Designing a minibinder against GarA

The target is the glycogen accumulation regulator GarA from Pirellulaceae, possibly a single domain of it.

Target sequence: MNYKFVWVDTSSGIDRQQWVLIPPVTVGRCPTAEITISDGSISRKHCQFLLDPYGSLVVRDLGSKNGVYVDERRVDKAVLLPGSEVKIGVVTLRVEMTDEAVDQIDEPDSAFDLEVYDLGETQPVKILPPAEGAG

Starting binder sequence: QSWKELRKMYTIRFILLARKYSRKFAIALMAGLISEKDFKQYMKLDEKAKDEWEKLKKNLPDKEYVKAIIKLIERVDKEMEELLEEALSN

Modelled complex:
Amino acid sequence: MNYKFVWVDTSSGIDRQQWVLIPPVTVGRCPTAEITISDGSISRKHCQFLLDPYGSLVVRDLGSKNGVYVDERRVDKAVLLPGSEVKIGVVTLRVEMTDEAVDQIDEPDSAFDLEVYDLGETQPVKILPPAEGAG
Amino acid sequence: QSWKELRKMYTIRFILLARKYSRKFAIALMAGLISEKDFKQYMKLDEKAKDEWEKLKKNLPDKEYVKAIIKLIERVDKEMEELLEEALSN
Repeated sequence: MNYKFVWVDTSSGIDRQQWVLIPPVTVGRCPTAEITISDGSISRKHCQFLLDPYGSLVVRDLGSKNGVYVDERRVDKAVLLPGSEVKIGVVTLRVEMTDEAVDQIDEPDSAFDLEVYDLGETQPVKILPPAEGAG
Repeated sequence: QSWKELRKMYTIRFILLARKYSRKFAIALMAGLISEKDFKQYMKLDEKAKDEWEKLKKNLPDKEYVKAIIKLIERVDKEMEELLEEALSN
């Protein structure tokens, strides 16, 4: 099942950015996170969204500095209902199930993540399957 | 292929490697196949790998970066696979 993660501007309620992904989904400041948010209030590896054995969406704090908040309470782990909002630092993410197509890796939601790590180009670079990769 | 293009390719490969193990350890934890202690060990190794990666990005021209990141990818892949195998055998 696909999930839509929406970065909500809490002052206007207008979506700033969105991602359609399949859990597990890591959120963090580091480009290795599937959702990368370059904000100082976000830890490098801040939280994870996962499916539990019953198919419920769960958010877990991964030892973040500023915590993970659901319903204005700091949580270590919480089951999320459809449309739940999760606050991490200054960012609020709304999470919903969706039928929309999953975002492809060869089109990260911005080239910004890859540019922060010195890729030197504005367009995404495809990674071929790692057939004999790690030699 | 220029060294600049190779730098981009291997940087993406490192990112995908990190995401691969993040998913594997997360799934194993939620399935009850590994402990919270095992997951914390993974997090420590992951953090160390990212610190090492940051040094490569800031300190090396493209050719030297490519050589170093290939070695980093190979080492991290091996370390993570060994860690996961040991955790699953507990």

All structures and binding effects here are computed predictions, and experiments might show something different.

Step 1. We begin with Met43Gly, in the binder's second helix, and predicted affinity is much lower. The methionine rests against the target's Lys45, whereas the glycine variant cannot be placed reliably on the target. Glycine removes the side chain and tends to loosen a helix, and either effect could be responsible.

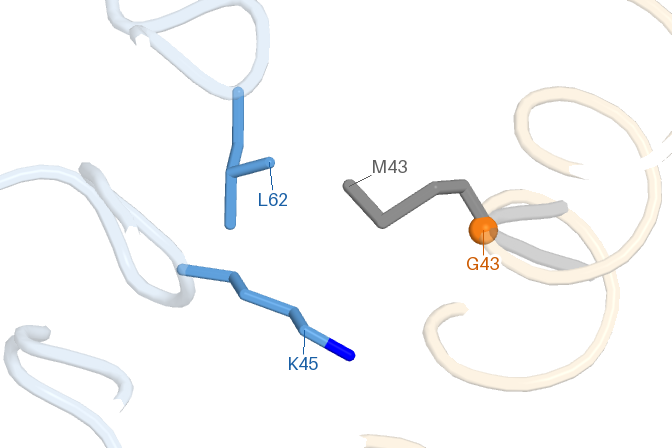
Met43Gly is overlaid on the earlier pose, with the old side chain in gray, the new residue in orange and target Lys45 and Leu62 in blue. Each close-up shows one of several predicted models, with close polar atoms joined by dashes; the discussion ignores those that don't recur across predictions.

Step 2. Ile12Asn, in the first helix, leaves predicted affinity about the same. The isoleucine touches the target's Leu114; with asparagine, the binder shifts and this position has no lasting partner. That hydrophobic contact seems dispensable, and we stay with the starting design.

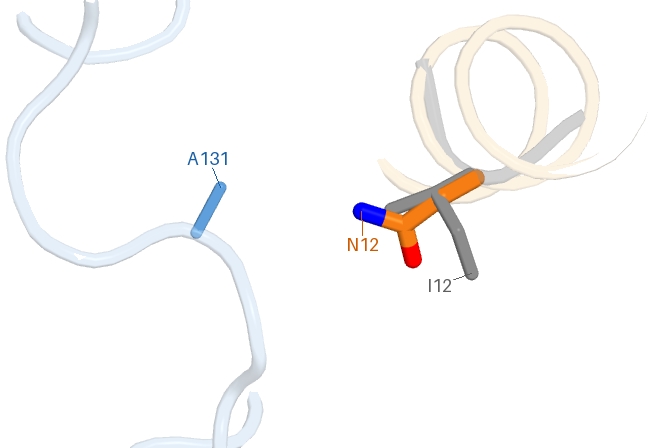
Ile12Asn appears near target Ala131, with the old binder overlaid on the new pose.

Step 3. With Ile12Glu, predicted affinity is again essentially unchanged. The pose moves, and glutamate finds nothing steady to replace the contact with target Leu114. The position appears to tolerate a charge without benefiting from it, so isoleucine stays.

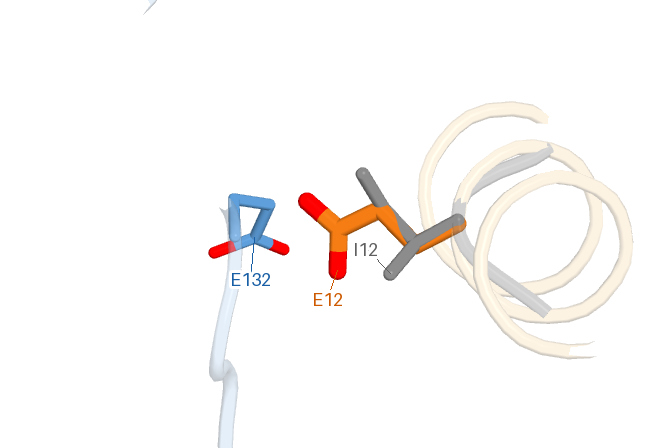
Ile12Glu appears near target Glu132, with the old binder overlaid on the new pose.

Step 4. Next door, Thr11Gln makes no real difference to predicted affinity. Although the binder shifts, neither threonine nor glutamine holds a steady contact with the target, which probably explains the result. The mutation is not kept.

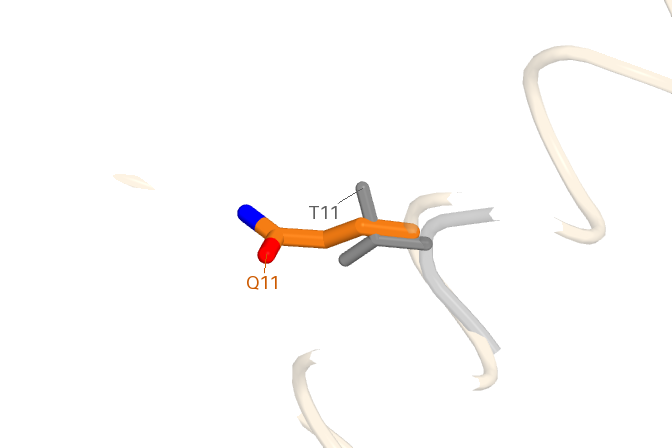
Thr11Gln is shown with the old binder overlaid on the new pose and no target residue near enough to draw.

Step 5. Back in the second helix, Met43Trp lowers predicted affinity. Methionine lies against target Lys45, but with tryptophan there is no dependable pose to inspect. Taken with glycine, this suggests that the site suits a flexible, medium-sized side chain better than a bulky ring or an empty space.

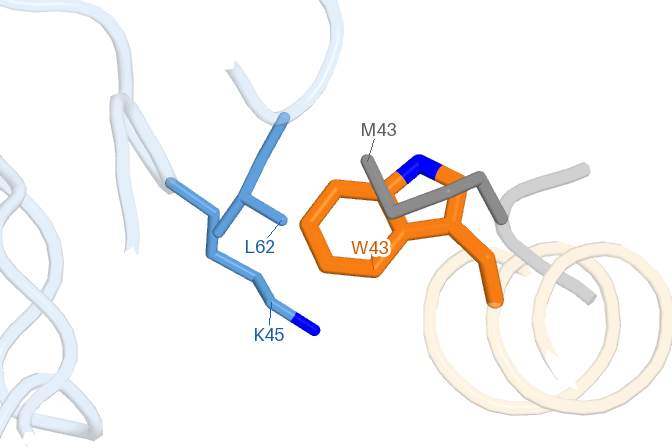
Met43Trp is shown with target Lys45 and Leu62.

Step 6. For Tyr42Arg, in the same helix, predicted affinity is far lower. Tyrosine forms a hydrogen bond with target Lys45, and the arginine variant has no well-defined binding position. A plausible reason is that it puts a positive charge beside a positive lysine.

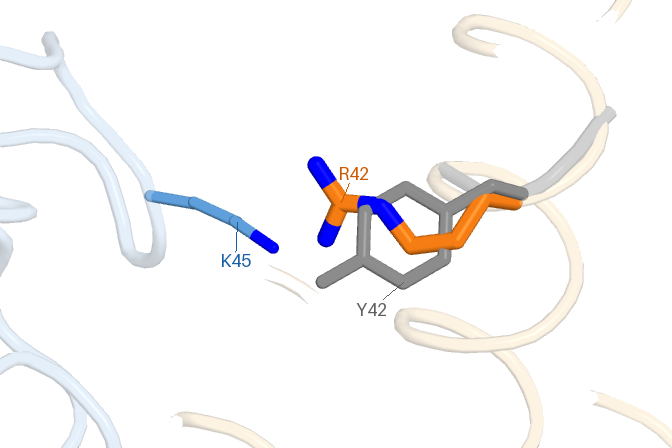
Tyr42Arg is overlaid on the earlier pose beside target Lys45.

Step 7. Glu47Asp shortens a second-helix side chain by one carbon, and predicted affinity is higher. Glutamate forms a salt bridge with target Arg44. In a shifted pose, aspartate pairs with both Arg44 and Lys45 and adds a backbone hydrogen bond with Arg44. Target Lys45 also gains a backbone hydrogen bond with binder Met43 and packing from binder Asp46, while losing its bond to Tyr42. The shorter acid may let the helix settle more snugly against this basic loop. This becomes the best design so far.

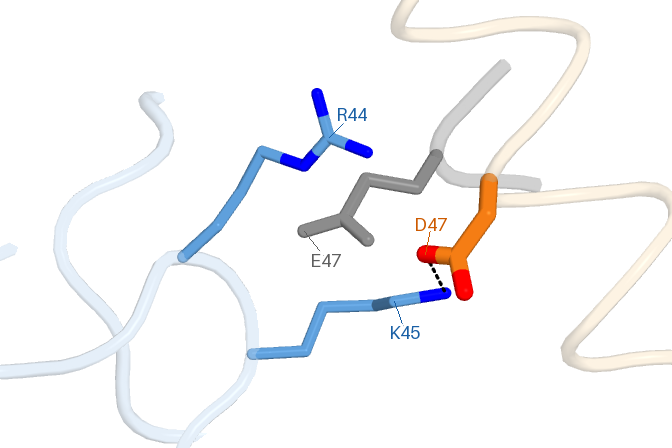
Glu47Asp is shown with target Arg44 and Lys45.

Step 8. Reversing that charge with Asp47Lys sends predicted affinity much lower. Aspartate pairs with the target's Arg44 and Lys45, while the lysine variant yields no trustworthy pose. Attraction has probably turned into repulsion.

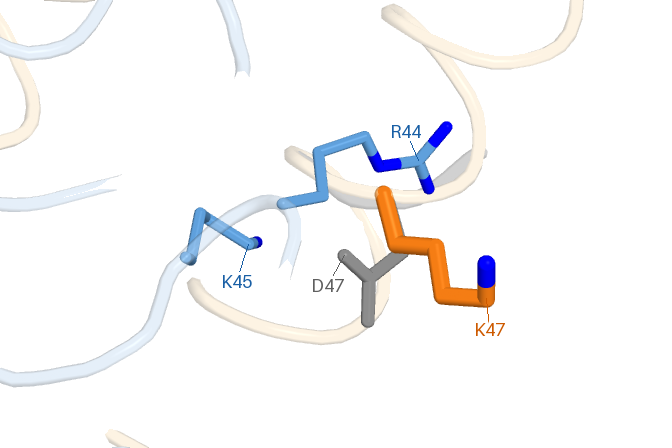
Asp47Lys is overlaid on the earlier pose beside target Arg44 and Lys45.

Step 9. Met43Glu gives lower predicted affinity than the best design so far. There, methionine nestles against target Lys45 and Leu62, which glutamate only grazes. As the pose shifts, binder Asp46 loses its packing against Lys45, and Asp47 its backbone hydrogen bond with target Arg44. Even beside a lysine, this position seems to need hydrophobic packing more than another acid.

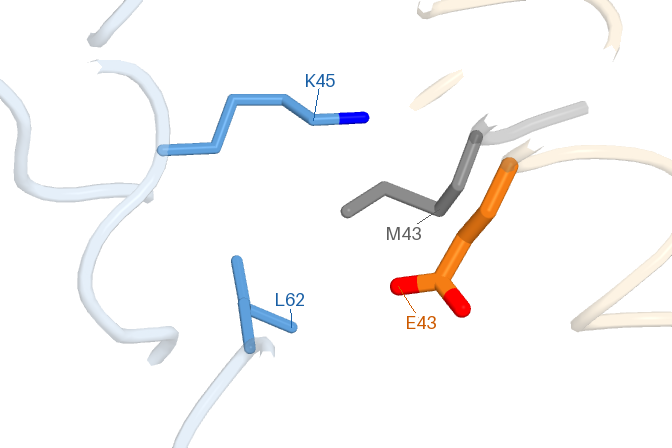
Met43Glu is shown with target Lys45 and Leu62.

Step 10. With Asp47Asn, predicted affinity is lower. Aspartate's salt bridges and backbone hydrogen bond give way to a glancing contact with target Arg44, and binder Asp46 no longer presses against target Lys45. Asparagine is nearly the same size but neutral, so the negative charge appears to matter.

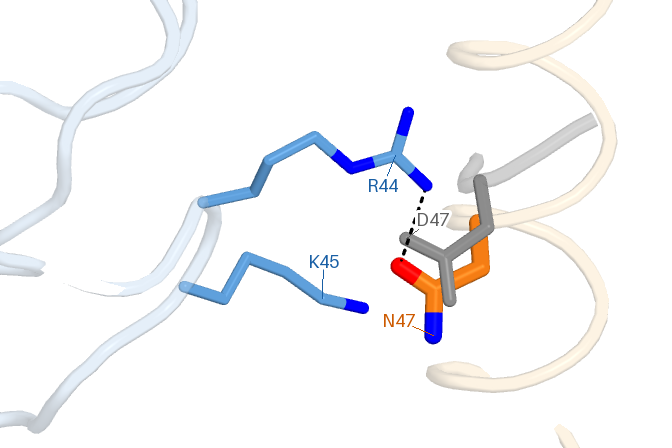
Asp47Asn is shown with target Arg44 and Lys45.

Step 11. In the first helix, Ala26Val makes predicted affinity much lower. Alanine sits against target Pro24, and valine reaches Leu50 as well. In the altered pose, binder Ile12 and Arg19 gain packing against target Pro108 and Thr32, respectively. These added contacts do not explain the loss. Perhaps the branched side chain crowds a tight spot or suits the helix less well.

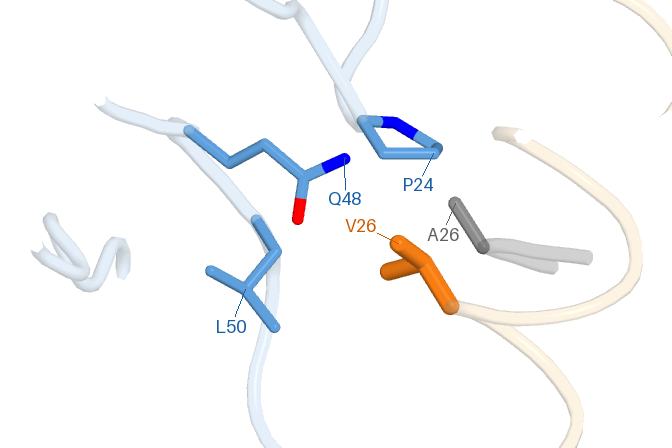
Ala26Val is shown with target Pro24, Gln48 and Leu50.

Step 12. After Asp47Gly, predicted affinity is far lower. Glycine has no side chain to pair with target Arg44 and Lys45, and no reliable pose emerges. The loss is larger than with asparagine, possibly because a more flexible helix compounds the missing charge.

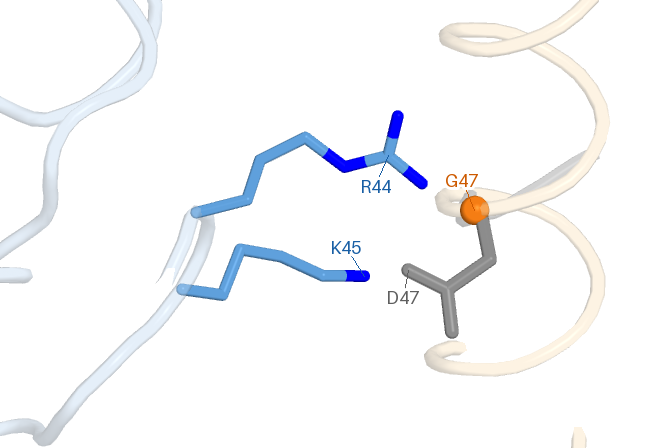
Asp47Gly is overlaid on the earlier pose beside target Arg44 and Lys45.

Step 13. Ile15His, in the first helix, lowers predicted affinity sharply. Isoleucine covers Pro31 and Thr32 in a target loop, whereas the placement of the histidine variant is uncertain. A polar ring is probably a poor substitute for an aliphatic side chain on that surface.

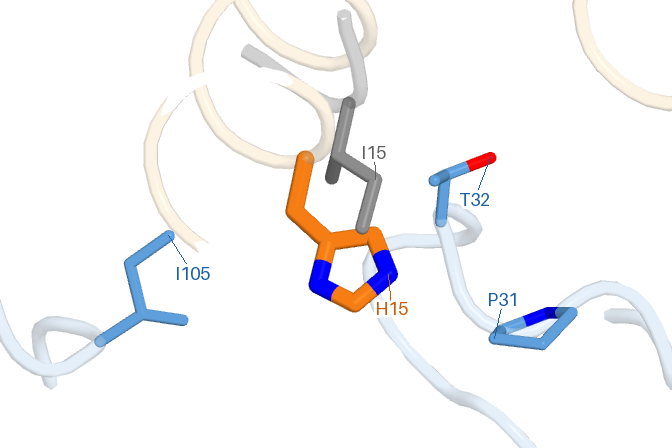
Ile15His is shown with target Pro31, Thr32 and Ile105.

Step 14. Lys50Ile, in the second helix, brings higher predicted affinity. Lysine contacts target Cys30 and hydrogen-bonds to Thr32, but its charge lies close to the target's Lys45. Isoleucine fits against Cys30 and Arg44 in a shifted pose. Target Lys45 loses its backbone hydrogen bond with binder Met43, its packing with Asp46 and its salt bridge with Asp47. Relief from repulsion, together with compact hydrophobic packing, may outweigh those losses. We carry Lys50Ile forward alongside Glu47Asp.

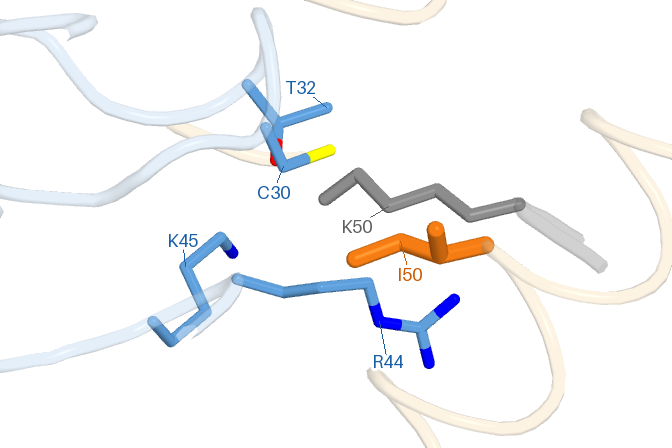
Lys50Ile is shown with target Cys30, Thr32, Arg44 and Lys45.

Step 15. Enlarging that residue with Ile50Trp leaves predicted affinity much lower. Tryptophan keeps the contacts with target Cys30 and Arg44 and extends to Pro31 and Thr32. The binder moves, its Arg13 meets target Val116, and its Arg19 loses a hydrogen bond to the backbone of Thr32. The large ring may touch more surface at the cost of a poorer overall fit.

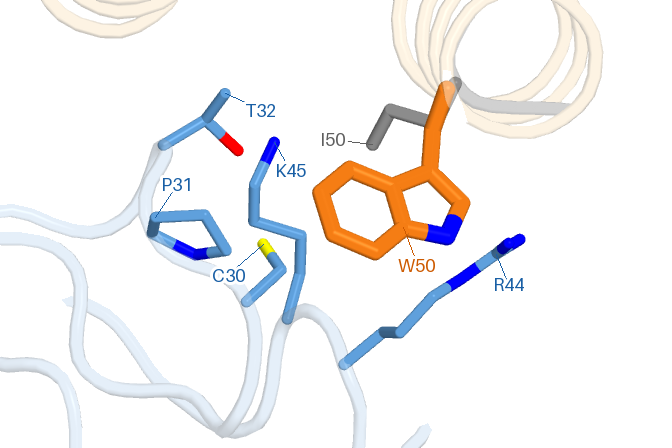
Ile50Trp is shown with target Cys30, Pro31, Thr32, Arg44 and Lys45.

Step 16. With Ile12Lys, predicted affinity stays roughly level. In the best design so far, this isoleucine lies against target Glu107 and Pro108; lysine only brushes those residues and Asp106. Once more the position seems to contribute little, and the mutation is left behind.

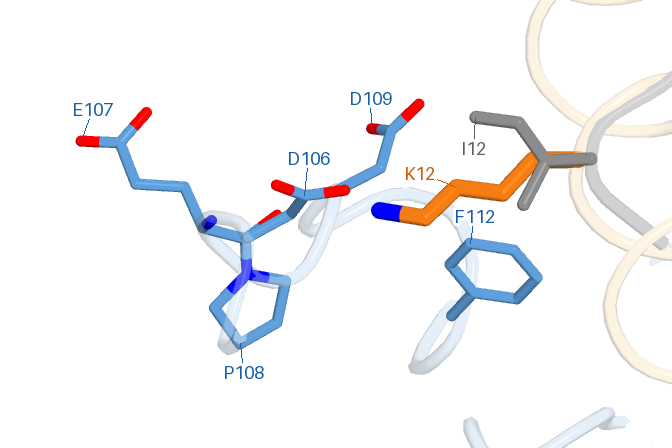
Ile12Lys is shown with target Asp106, Glu107, Pro108, Asp109 and Phe112.

Step 17. Leu6Lys, early in the first helix, gives higher predicted affinity. The pose shifts, but neither residue has a steady partner on the target, so direct contacts do not explain the gain. The mutation joins Glu47Asp and Lys50Ile in the best design so far.

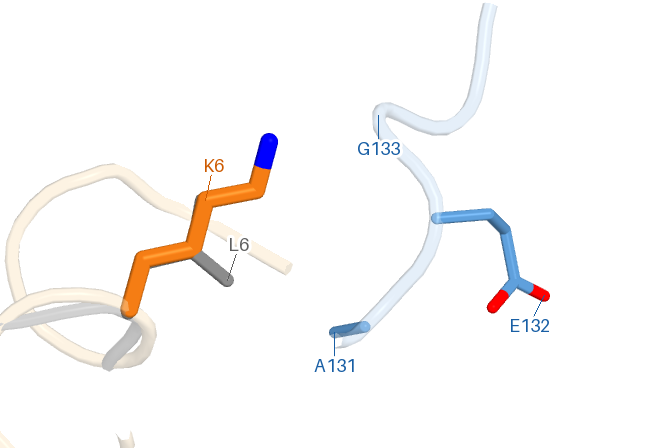
Leu6Lys appears near target Ala131, Glu132 and Gly133, with the old binder overlaid on the new pose.

Step 18. For Ala18His, further along that helix, predicted affinity is lower. Both residues lean on target Thr32, though the pose changes. The larger ring may fit less comfortably where a methyl group suffices, and alanine stays.

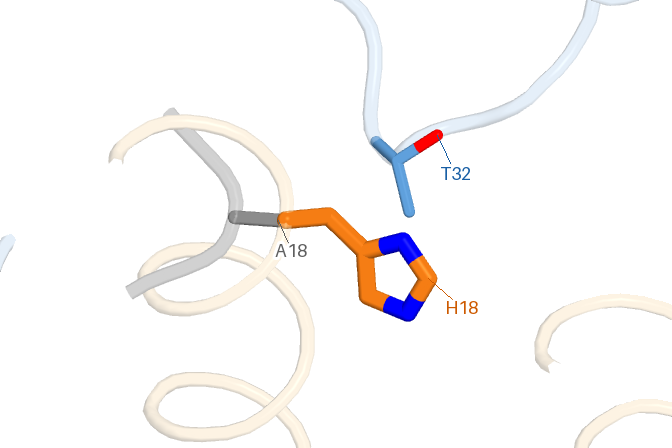
Ala18His is shown with target Thr32.

The best design overall comes from step 17 and combines Leu6Lys, Glu47Asp and Lys50Ile. Its predicted affinity is much higher than that of the starting design, and its interface is modelled with confidence.

Final binder sequence: QSWKEKRKMYTIRFILLARKYSRKFAIALMAGLISEKDFKQYMKLDDKAIDEWEKLKKNLPDKEYVKAIIKLIERVDKEMEELLEEALSN

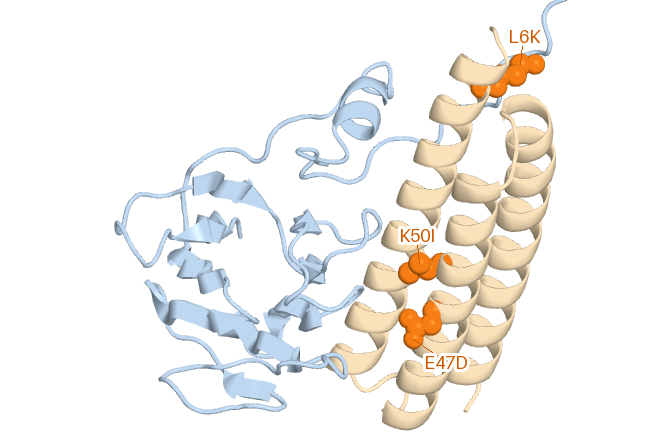
The final complex shows the target in pale blue and the binder in pale orange, with the side chains changed by Leu6Lys, Glu47Asp and Lys50Ile as orange spheres.

So what does this target want from a binder? Along the second helix, the predictions favor acids facing the target's Arg44 and Lys45. Aspartate is the best residue tried at binder position 47, with Asp46 and Asp51 forming salt bridges nearby. Around them, the preference is for medium-sized hydrophobic side chains: Met43 against target Leu62, and Ile50 against target Cys30 and Arg44. Tyrosine is favored over arginine at position 42.

Along the first helix, the predictions favor aliphatic Ile15 over target Pro31 and Thr32, small Ala18 against Thr32, and small Ala26 against Pro24 and Leu50. The modelled interface also includes hydrogen bonds from binder Arg19, Ser22 and Arg23, packing from Ile27, Met30, Phe39 and Trp53, and a salt bridge from Glu36 to target Arg60, although no step tests these. Positions 11 and 12 tolerate the polar replacements tried, and lysine is favored over leucine at position 6 for reasons that remain unclear.

The predictions argue against positive charge at binder positions 42, 47 and 50, against losing the acid at 47, and against glycine or glutamate at 43. They also disfavor tryptophan at 43 or 50, histidine at 15 or 18, and valine at 26. On this surface, a larger side chain can touch more of the target and still lower predicted affinity.